Computed Determinants of Binding at a Roadblock/LAMTOR2 Domain Surface

The target is a Roadblock/LAMTOR2 domain-containing protein from the fungal family Omphalotaceae, and the sequence used may be a single domain of it. Proteins of this family are small α/β folds, best known from dynein light chains and the Ragulator complex. The binder is a 71-residue helical minibinder. Structures and outcomes alike are computational estimates drawn from predicted interfaces; nothing here has been measured.

Target sequence: MLKLSTLHTYLSQVLDLPDLHTAILLTPAGQLVCYASDSTRSKEDVRVAVGITGGSFVEVEEHGYAILEAEGKPHLGRIYVQAINELPDGKNNVAAEGWQPLMIVALAFTHGYDEASVQAKARAFADHLAKALHKHRDYLTAPKPPPSSISSPTTVR

Starting binder sequence: NYFFREVRKMLNDLKGTDFEQPFKDEVEYYLDYIIRESGIPSEEDYAWALEKIALNHSAFVRLYKIEKLEQ

A model of the two together, with the target as the first chain:
Amino acid sequence: MLKLSTLHTYLSQVLDLPDLHTAILLTPAGQLVCYASDSTRSKEDVRVAVGITGGSFVEVEEHGYAILEAEGKPHLGRIYVQAINELPDGKNNVAAEGWQPLMIVALAFTHGYDEASVQAKARAFADHLAKALHKHRDYLTAPKPPPSSISSPTTVR
Amino acid sequence: NYFFREVRKMLNDLKGTDFEQPFKDEVEYYLDYIIRESGIPSEEDYAWALEKIALNHSAFVRLYKIEKLEQ
Repeated sequence: MLKLSTLHTYLSQVLDLPDLHTAILLTPAGQLVCYASDSTRSKEDVRVAVGITGGSFVEVEEHGYAILEAEGKPHLGRIYVQAINELPDGKNNVAAEGWQPLMIVALAFTHGYDEASVQAKARAFADHLAKALHKHRDYLTAPKPPPSSISSPTTVR
Repeated sequence: NYFFREVRKMLNDLKGTDFEQPFKDEVEYYLDYIIRESGIPSEEDYAWALEKIALNHSAFVRLYKIEKLEQ
């Protein structure tokens, strides 16, 4: 069920080319899991979209979604970012300290594309994937170790 | 070199899985990134890249474990 090839296929099915042109799946920490995009889009464009999406995670975790302009890359258009959660109607215990979504999906689309259609696709994808992931929350959201020797004072001598 | 030693260990965890190539792609991306931004990456640049790569490794290992549990 959670094979990368299956996830890639699900992401590809969300696209509506040429306008809904990029679909990206991320961990709550902003790590790229996989993506699907129009063949005319560069890997650099996808990486820019990943970076822009990462800036929205506080809002996405708080409100369930965010819509962003792709500043600096106007040909990317807008990005709809959707948290993937266990319960479709927001009945999750989101007030709990340390809570995070299971994953995050981001859909990039041109300015002329119907925003409501993007939202519907993002929510349908998120609901479908949440059903596959919810029983694995402990594996997906394992606590991060505290900042360690790799990130702490290492360069002075 | 500590960076390359640690990356090799992480790659061995994913060897033979569907996650091996995506992980190699992430390693290449972060390494190319620090080279492009710095020219000659510092120890701090390598430490930053390794931290990002380790997060990807952790995510892929967990996804692989979930895949196995569902089989």

The target site combines greasy and basic features. Leu2, Leu4, Leu32, Val33, Met103 and Leu140 offer nonpolar contacts, Lys3, Arg47, Lys135 and Lys144 carry positive charge, and Gln31, His136 and Tyr139 add polar and aromatic groups. The binder meets this surface with helices 2 and 3. In helix 2, Phe19 and Pro22 lie against target Leu4, while Glu26 forms a salt bridge with target Arg47. In helix 3, Leu63 covers Val33 and Met103, Ile66 sits among Leu2, His136, Tyr139 and Leu140, and Glu70 hydrogen-bonds to His136. Each design below is compared with the parent sequence, the best design up to that point.

The first design carries L69R, near the end of helix 3, where binder Leu69 rests on target Tyr139. So, the L69R variant versus the parent sequence: the two are predicted to bind about equally well, and the parent is retained. Arg69 still contacts Tyr139, probably because its long side chain can replace the leucine's contact.

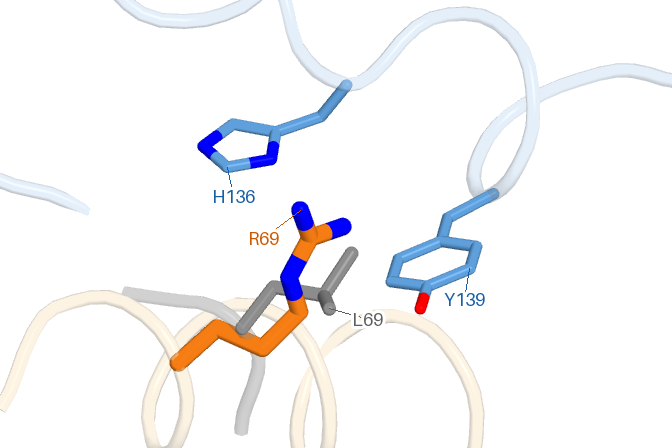
Close-up of L69R, with the old side chain in gray, the new one in orange and target residues His136 and Tyr139 in blue. These views use one predicted model apiece and draw its polar contacts as dashes; the text goes by what most predictions agree on, which may be fewer bonds.

The next replacement is F19Y, at the start of helix 2, where binder Phe19 touches target Leu4. What is modeled in this case appears to enhance binding to the target, and F19Y is carried forward. Tyr19 keeps the Leu4 contact, and the side chain of binder Asn56 gains a hydrogen bond to the backbone of target Leu32. Tyrosine likely serves here because it keeps the aromatic ring while adding a polar group.

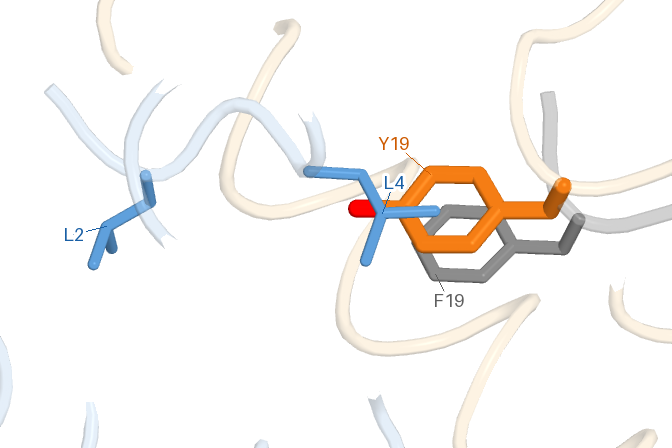
Close-up of F19Y, with target residues Leu2 and Leu4 drawn.

I66F alters the middle of the helix 3 contact, where binder Ile66 touches target Leu2, His136, Tyr139 and Leu140. The replacement is predicted to reduce affinity for the target, so the parent sequence stands. Phe66 reaches Leu133 but loses Leu2 and Tyr139, which suggests that the bulkier ring fits less well among these residues.

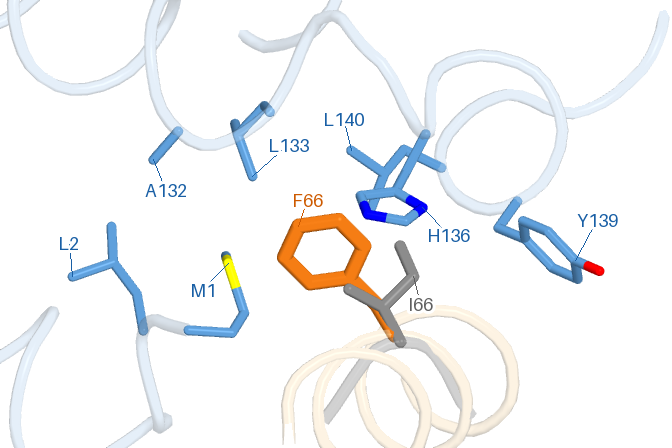
Close-up of I66F, with target residues Met1, Leu2, Ala132, Leu133, His136, Tyr139 and Leu140 drawn.

Two replacements come together in the next design, E37A and R62F. Glu37, in helix 2, only grazes target Thr154, whereas Arg62, in helix 3, lies on Tyr139 and hydrogen-bonds to its backbone. All told, the double variant is predicted to bind the target about as strongly as the parent, which remains in place. Phe62 gives up the hydrogen bond but touches Leu133 and Leu140. New contacts to Gln31 and Ala29 appear elsewhere, while Leu63 loses Val33 and Ile66 loses Tyr139; these gains and losses may offset one another.

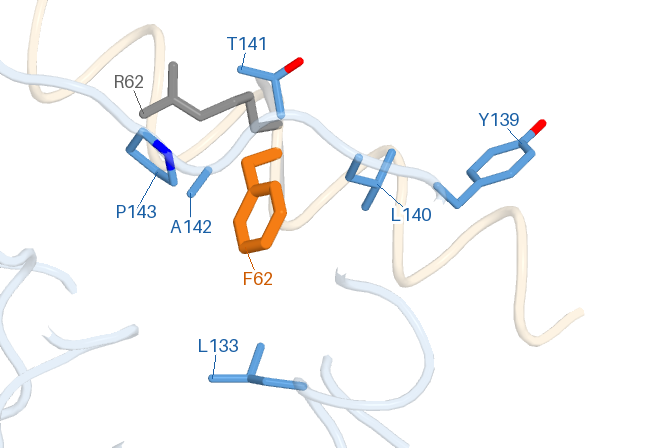
Close-up of R62F, with target residues Leu133, Tyr139, Leu140, Thr141, Ala142 and Pro143 drawn.

E44A lies at the edge of the interface, where binder Glu44 has only a marginal contact with target Ile150. So, the E44A variant versus the parent sequence: predicted binding is about the same, and the parent is kept. Ala44 has no steady contact with the target, so little seems to depend on this side chain.

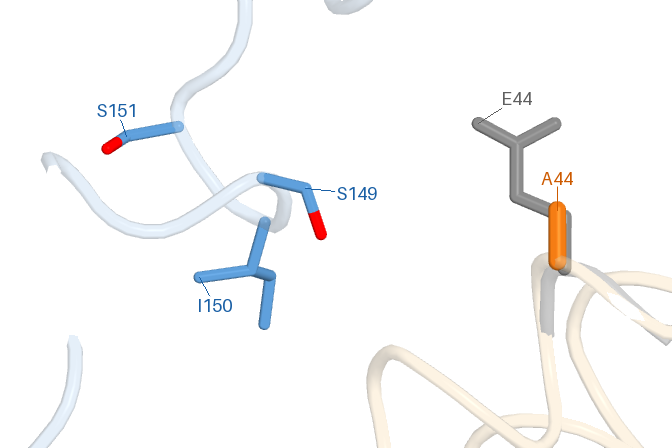
Close-up of E44A, with target residues Ser149, Ile150 and Ser151 drawn.

The next design joins Y19I and P22W, both in helix 2. In the parent, Tyr19 rests on target Leu4 and Pro22 meets the same residue lightly. What is modeled in this case appears to impair binding severely, and neither replacement is kept. Neither new side chain is placed reliably, so the contacts cannot explain the loss or divide it between the two positions.

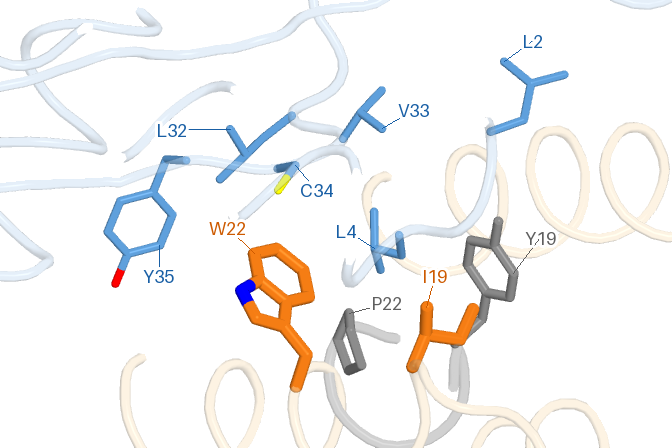
Close-up of P22W and Y19I, with target residues Leu2, Leu4, Leu32, Val33, Cys34 and Tyr35 drawn.

R36Y and I66S are then tested together. Arg36 has no steady contact with the target, while Ile66 holds its place among Leu2, His136, Tyr139 and Leu140. The pair is predicted to reduce affinity greatly, and the parent sequence is unchanged. Tyr36 also makes no steady contact, Ser66 keeps only His136, and the binder shifts on the surface. The small, polar serine probably cannot replace the greasy contact of isoleucine, though the pairing leaves its share of the loss unproven.

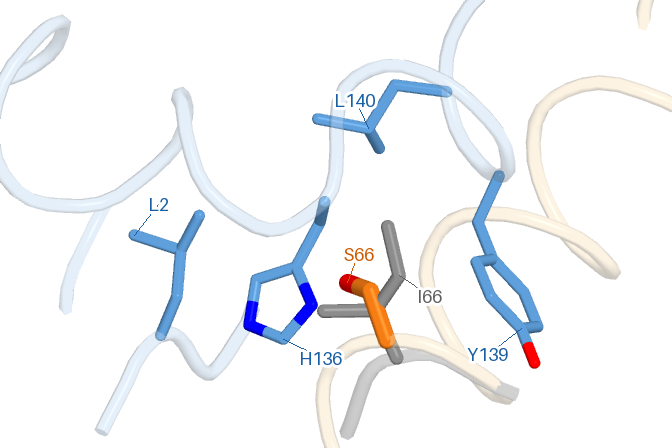
Close-up of I66S, with target residues Leu2, His136, Tyr139 and Leu140 drawn.

D18E and L55A form the next pair. Asp18, in the loop before helix 2, has a slight contact with target Leu4, and Leu55, in helix 3, lies on target Gln31. All told, the double variant is predicted to bind the target more strongly, and both replacements are carried forward. Glu18 now hydrogen-bonds to the backbone of Leu4 and Ser5 and to the Ser5 side chain, while Ala55 still touches Gln31. The longer acidic side chain probably reaches groups that aspartate does not, but the separate effect of L55A is unknown.

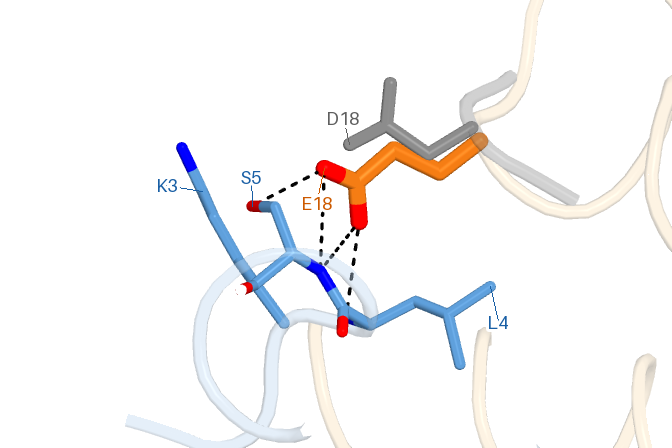
Close-up of D18E, with target residues Lys3, Leu4 and Ser5 drawn.

F23L and A55E follow. Phe23, in helix 2, has no steady target contact, and Ala55 touches Gln31. So, the double variant versus the parent sequence: predicted binding is about equal, and the parent remains. Leu23 makes no steady contact either, and Glu55 has a weaker hold on Gln31. Asn56 loses its hydrogen bond to Leu32 and Phe60 its contact with Val33, while Leu69 gains His136. The contacts do not clearly explain why the losses cost so little.

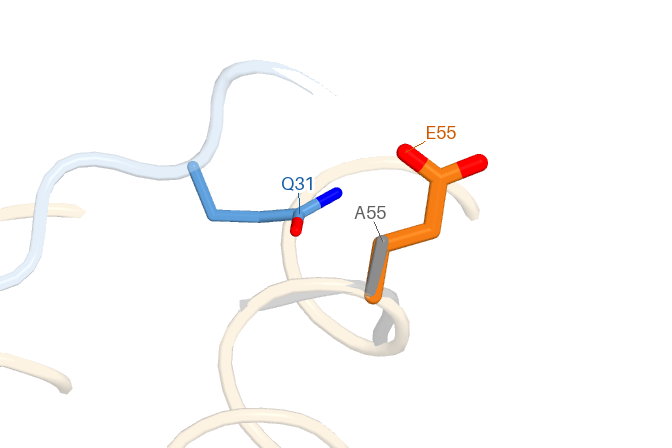
Close-up of A55E, with target residue Gln31 drawn.

E18Y and Y19V change neighboring positions. Glu18 supplies the hydrogen bonds to Leu4 and Ser5, and Tyr19 covers Leu4. What is modeled in this case appears to impair binding severely, so the parent sequence is retained. The new side chains have no dependable placement; tyrosine does lack the carboxylate of Glu18, but the pair cannot show which change matters more.

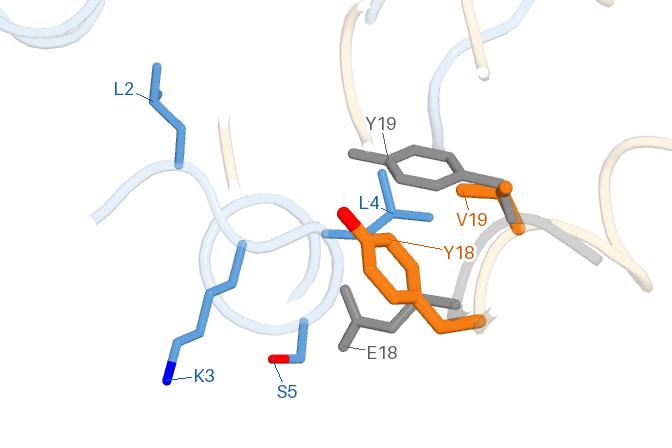
Close-up of E18Y and Y19V, with target residues Leu2, Lys3, Leu4 and Ser5 drawn.

E44D and E51D each shorten an acidic side chain in helix 3, and neither glutamate has a steady contact with the target. The paired replacement is predicted to be neutral with respect to affinity, and the parent is kept. Both aspartates also remain without steady contact, in keeping with a conservative change away from the main interface.

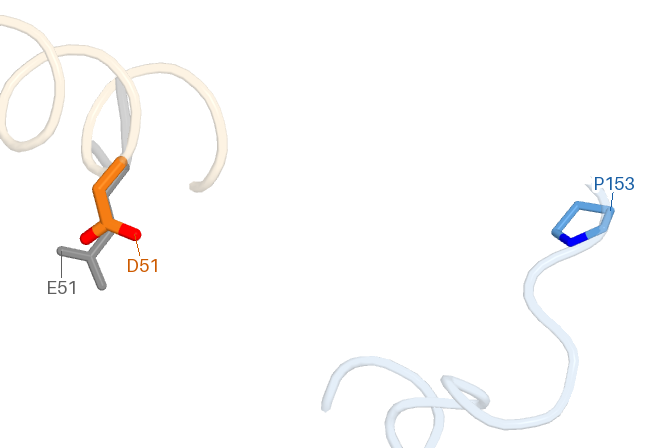
Close-up of E51D, with target residue Pro153 drawn.

D45G and E67K are both in helix 3. Asp45 has no steady target contact, whereas Glu67 lies against target Lys3. All told, this variant is predicted to bind the target far more weakly, and it is set aside. Lys67 still touches Lys3, but Glu18 loses its contacts with Ser5. Placing two positive charges together is a likely penalty, although glycine at position 45 may also loosen the helix.

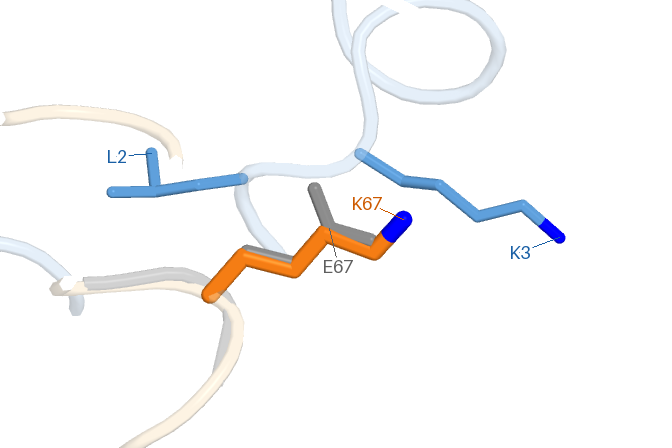
Close-up of E67K, with target residues Leu2 and Lys3 drawn.

Y19K tests position 19 alone, where Tyr19 touches target Leu4. So, the Y19K variant versus the parent sequence: it is predicted to bind far more weakly, and the tyrosine stays. Lys19 still meets Leu4, but Asn56 loses its hydrogen bond to Leu32 and Glu70 its salt bridge with Lys135. A flexible, charged chain is probably a poor partner for leucine.

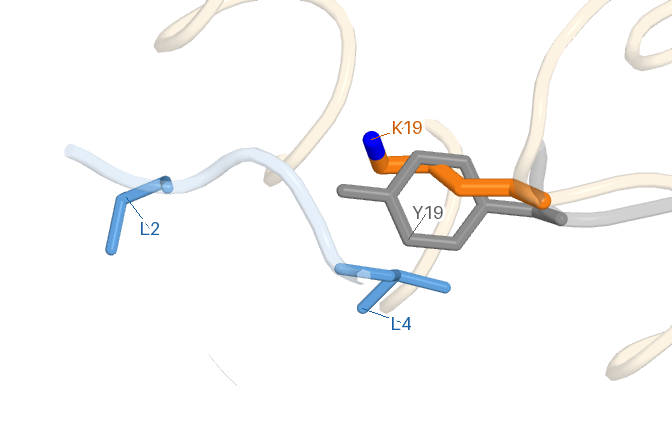
Close-up of Y19K, with target residues Leu2 and Leu4 drawn.

Y29W replaces another helix 2 tyrosine, one that lies against target Arg47. What is modeled in this case appears to impair binding to the target, and the parent sequence stands. Trp29 retains the Arg47 contact, but the binder shifts and Glu18 exchanges its Ser5 contact for one with Lys3. The larger ring system may be what displaces the helix.

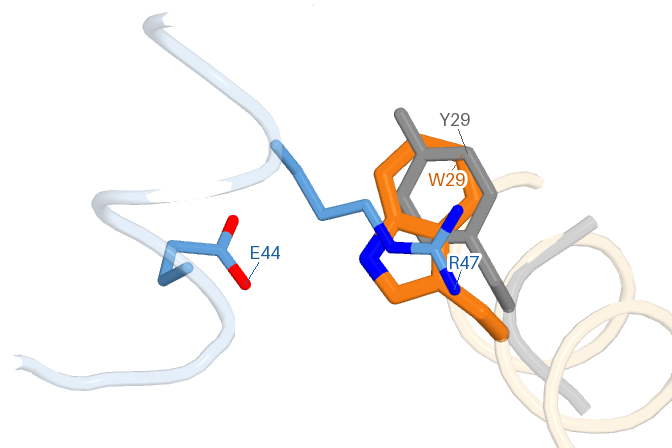
Close-up of Y29W, with target residues Glu44 and Arg47 drawn.

L14F and S58D are introduced together. Leu14, in helix 1, and Ser58, in helix 3, both lack steady contact with the target. The pair is predicted to enhance affinity, and both replacements join the parent sequence. Phe14 still makes no steady contact, but Asp58 reaches Lys144, where opposite charges plausibly help. Arg62 also gains a hydrogen bond to the backbone of Ala142, and Glu26 a contact with Leu32. The contribution of L14F cannot be separated.

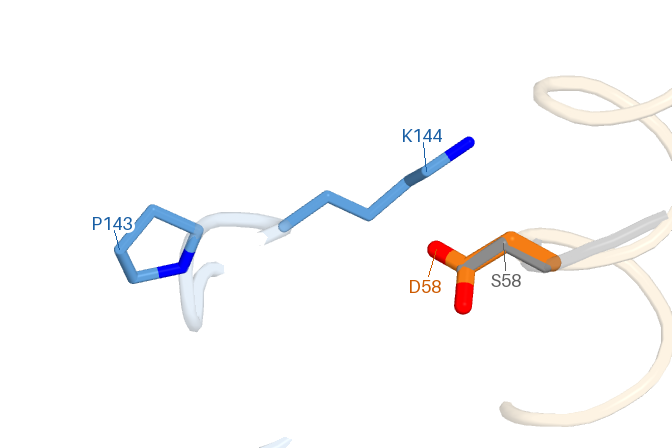
Close-up of S58D, with target residues Pro143 and Lys144 drawn.

R62A and L63W alter adjacent helix 3 positions. Arg62 now hydrogen-bonds to the backbone of Tyr139, Leu140 and Ala142, and Leu63 covers Val33 and Met103. All told, the double variant is predicted to bind the target far more weakly, and the parent is retained. Ala62 has only a slight contact with Tyr139. Trp63 touches more residues, including Leu2, Leu7 and Leu133, but this does not rescue the design, perhaps because the arginine's hydrogen bonds are gone.

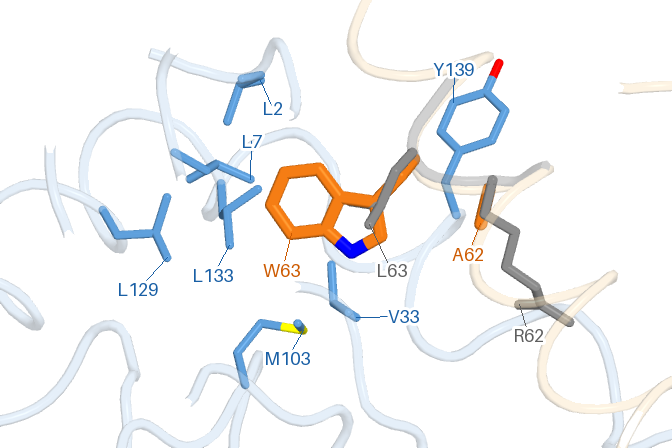
Close-up of L63W and R62A, with target residues Leu2, Leu7, Val33, Met103, Leu129, Leu133 and Tyr139 drawn.

The best design overall is therefore the parent sequence left standing, which carries L14F, D18E, F19Y, L55A and S58D and is predicted to bind far more strongly than the starting design.

Final binder sequence: NYFFREVRKMLNDFKGTEYEQPFKDEVEYYLDYIIRESGIPSEEDYAWALEKIAANHDAFVRLYKIEKLEQ

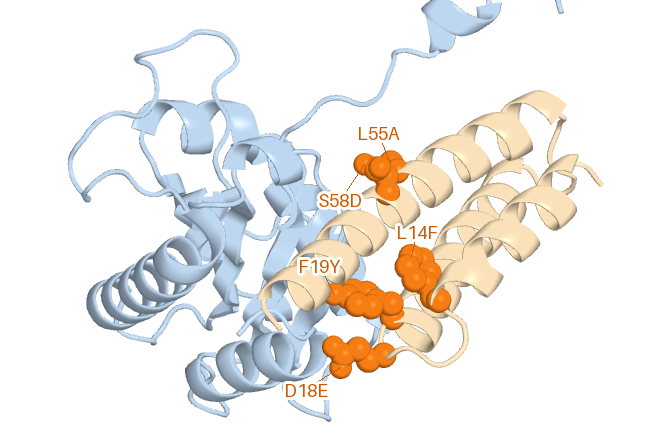
The whole final complex, with the target in pale blue, the binder in pale orange and the side chains that differ from the start as orange spheres.

Taken together, the predictions favor a binder that sets greasy and aromatic side chains on the target's nonpolar patches and acidic ones beside its basic residues. Position 19 favors tyrosine against Leu4: phenylalanine ranks lower, lysine far lower, and isoleucine and valine appear only in failed pairs. Position 66 favors isoleucine; phenylalanine is too bulky or poorly shaped, and serine fails in a pair. Tyrosine is preferred to tryptophan at position 29. Glutamate at 18 and aspartate at 58 each arrive in a favorable pair and make fitting polar or charged contacts, while glutamate at 67 suits Lys3 better than lysine appears to, with the doubt that D45G introduces. Arginine at 62 offers useful hydrogen bonds, yet phenylalanine is tolerated there alongside E37A, so the position is not strictly fixed. Leucine at 63 covers Val33 and Met103, and tryptophan there has been seen only in a failed pair. Positions 44 and 69 tolerate change. What the predictions advise against is positive charge facing Leu4 or Lys3, and added bulk where a side chain already fits.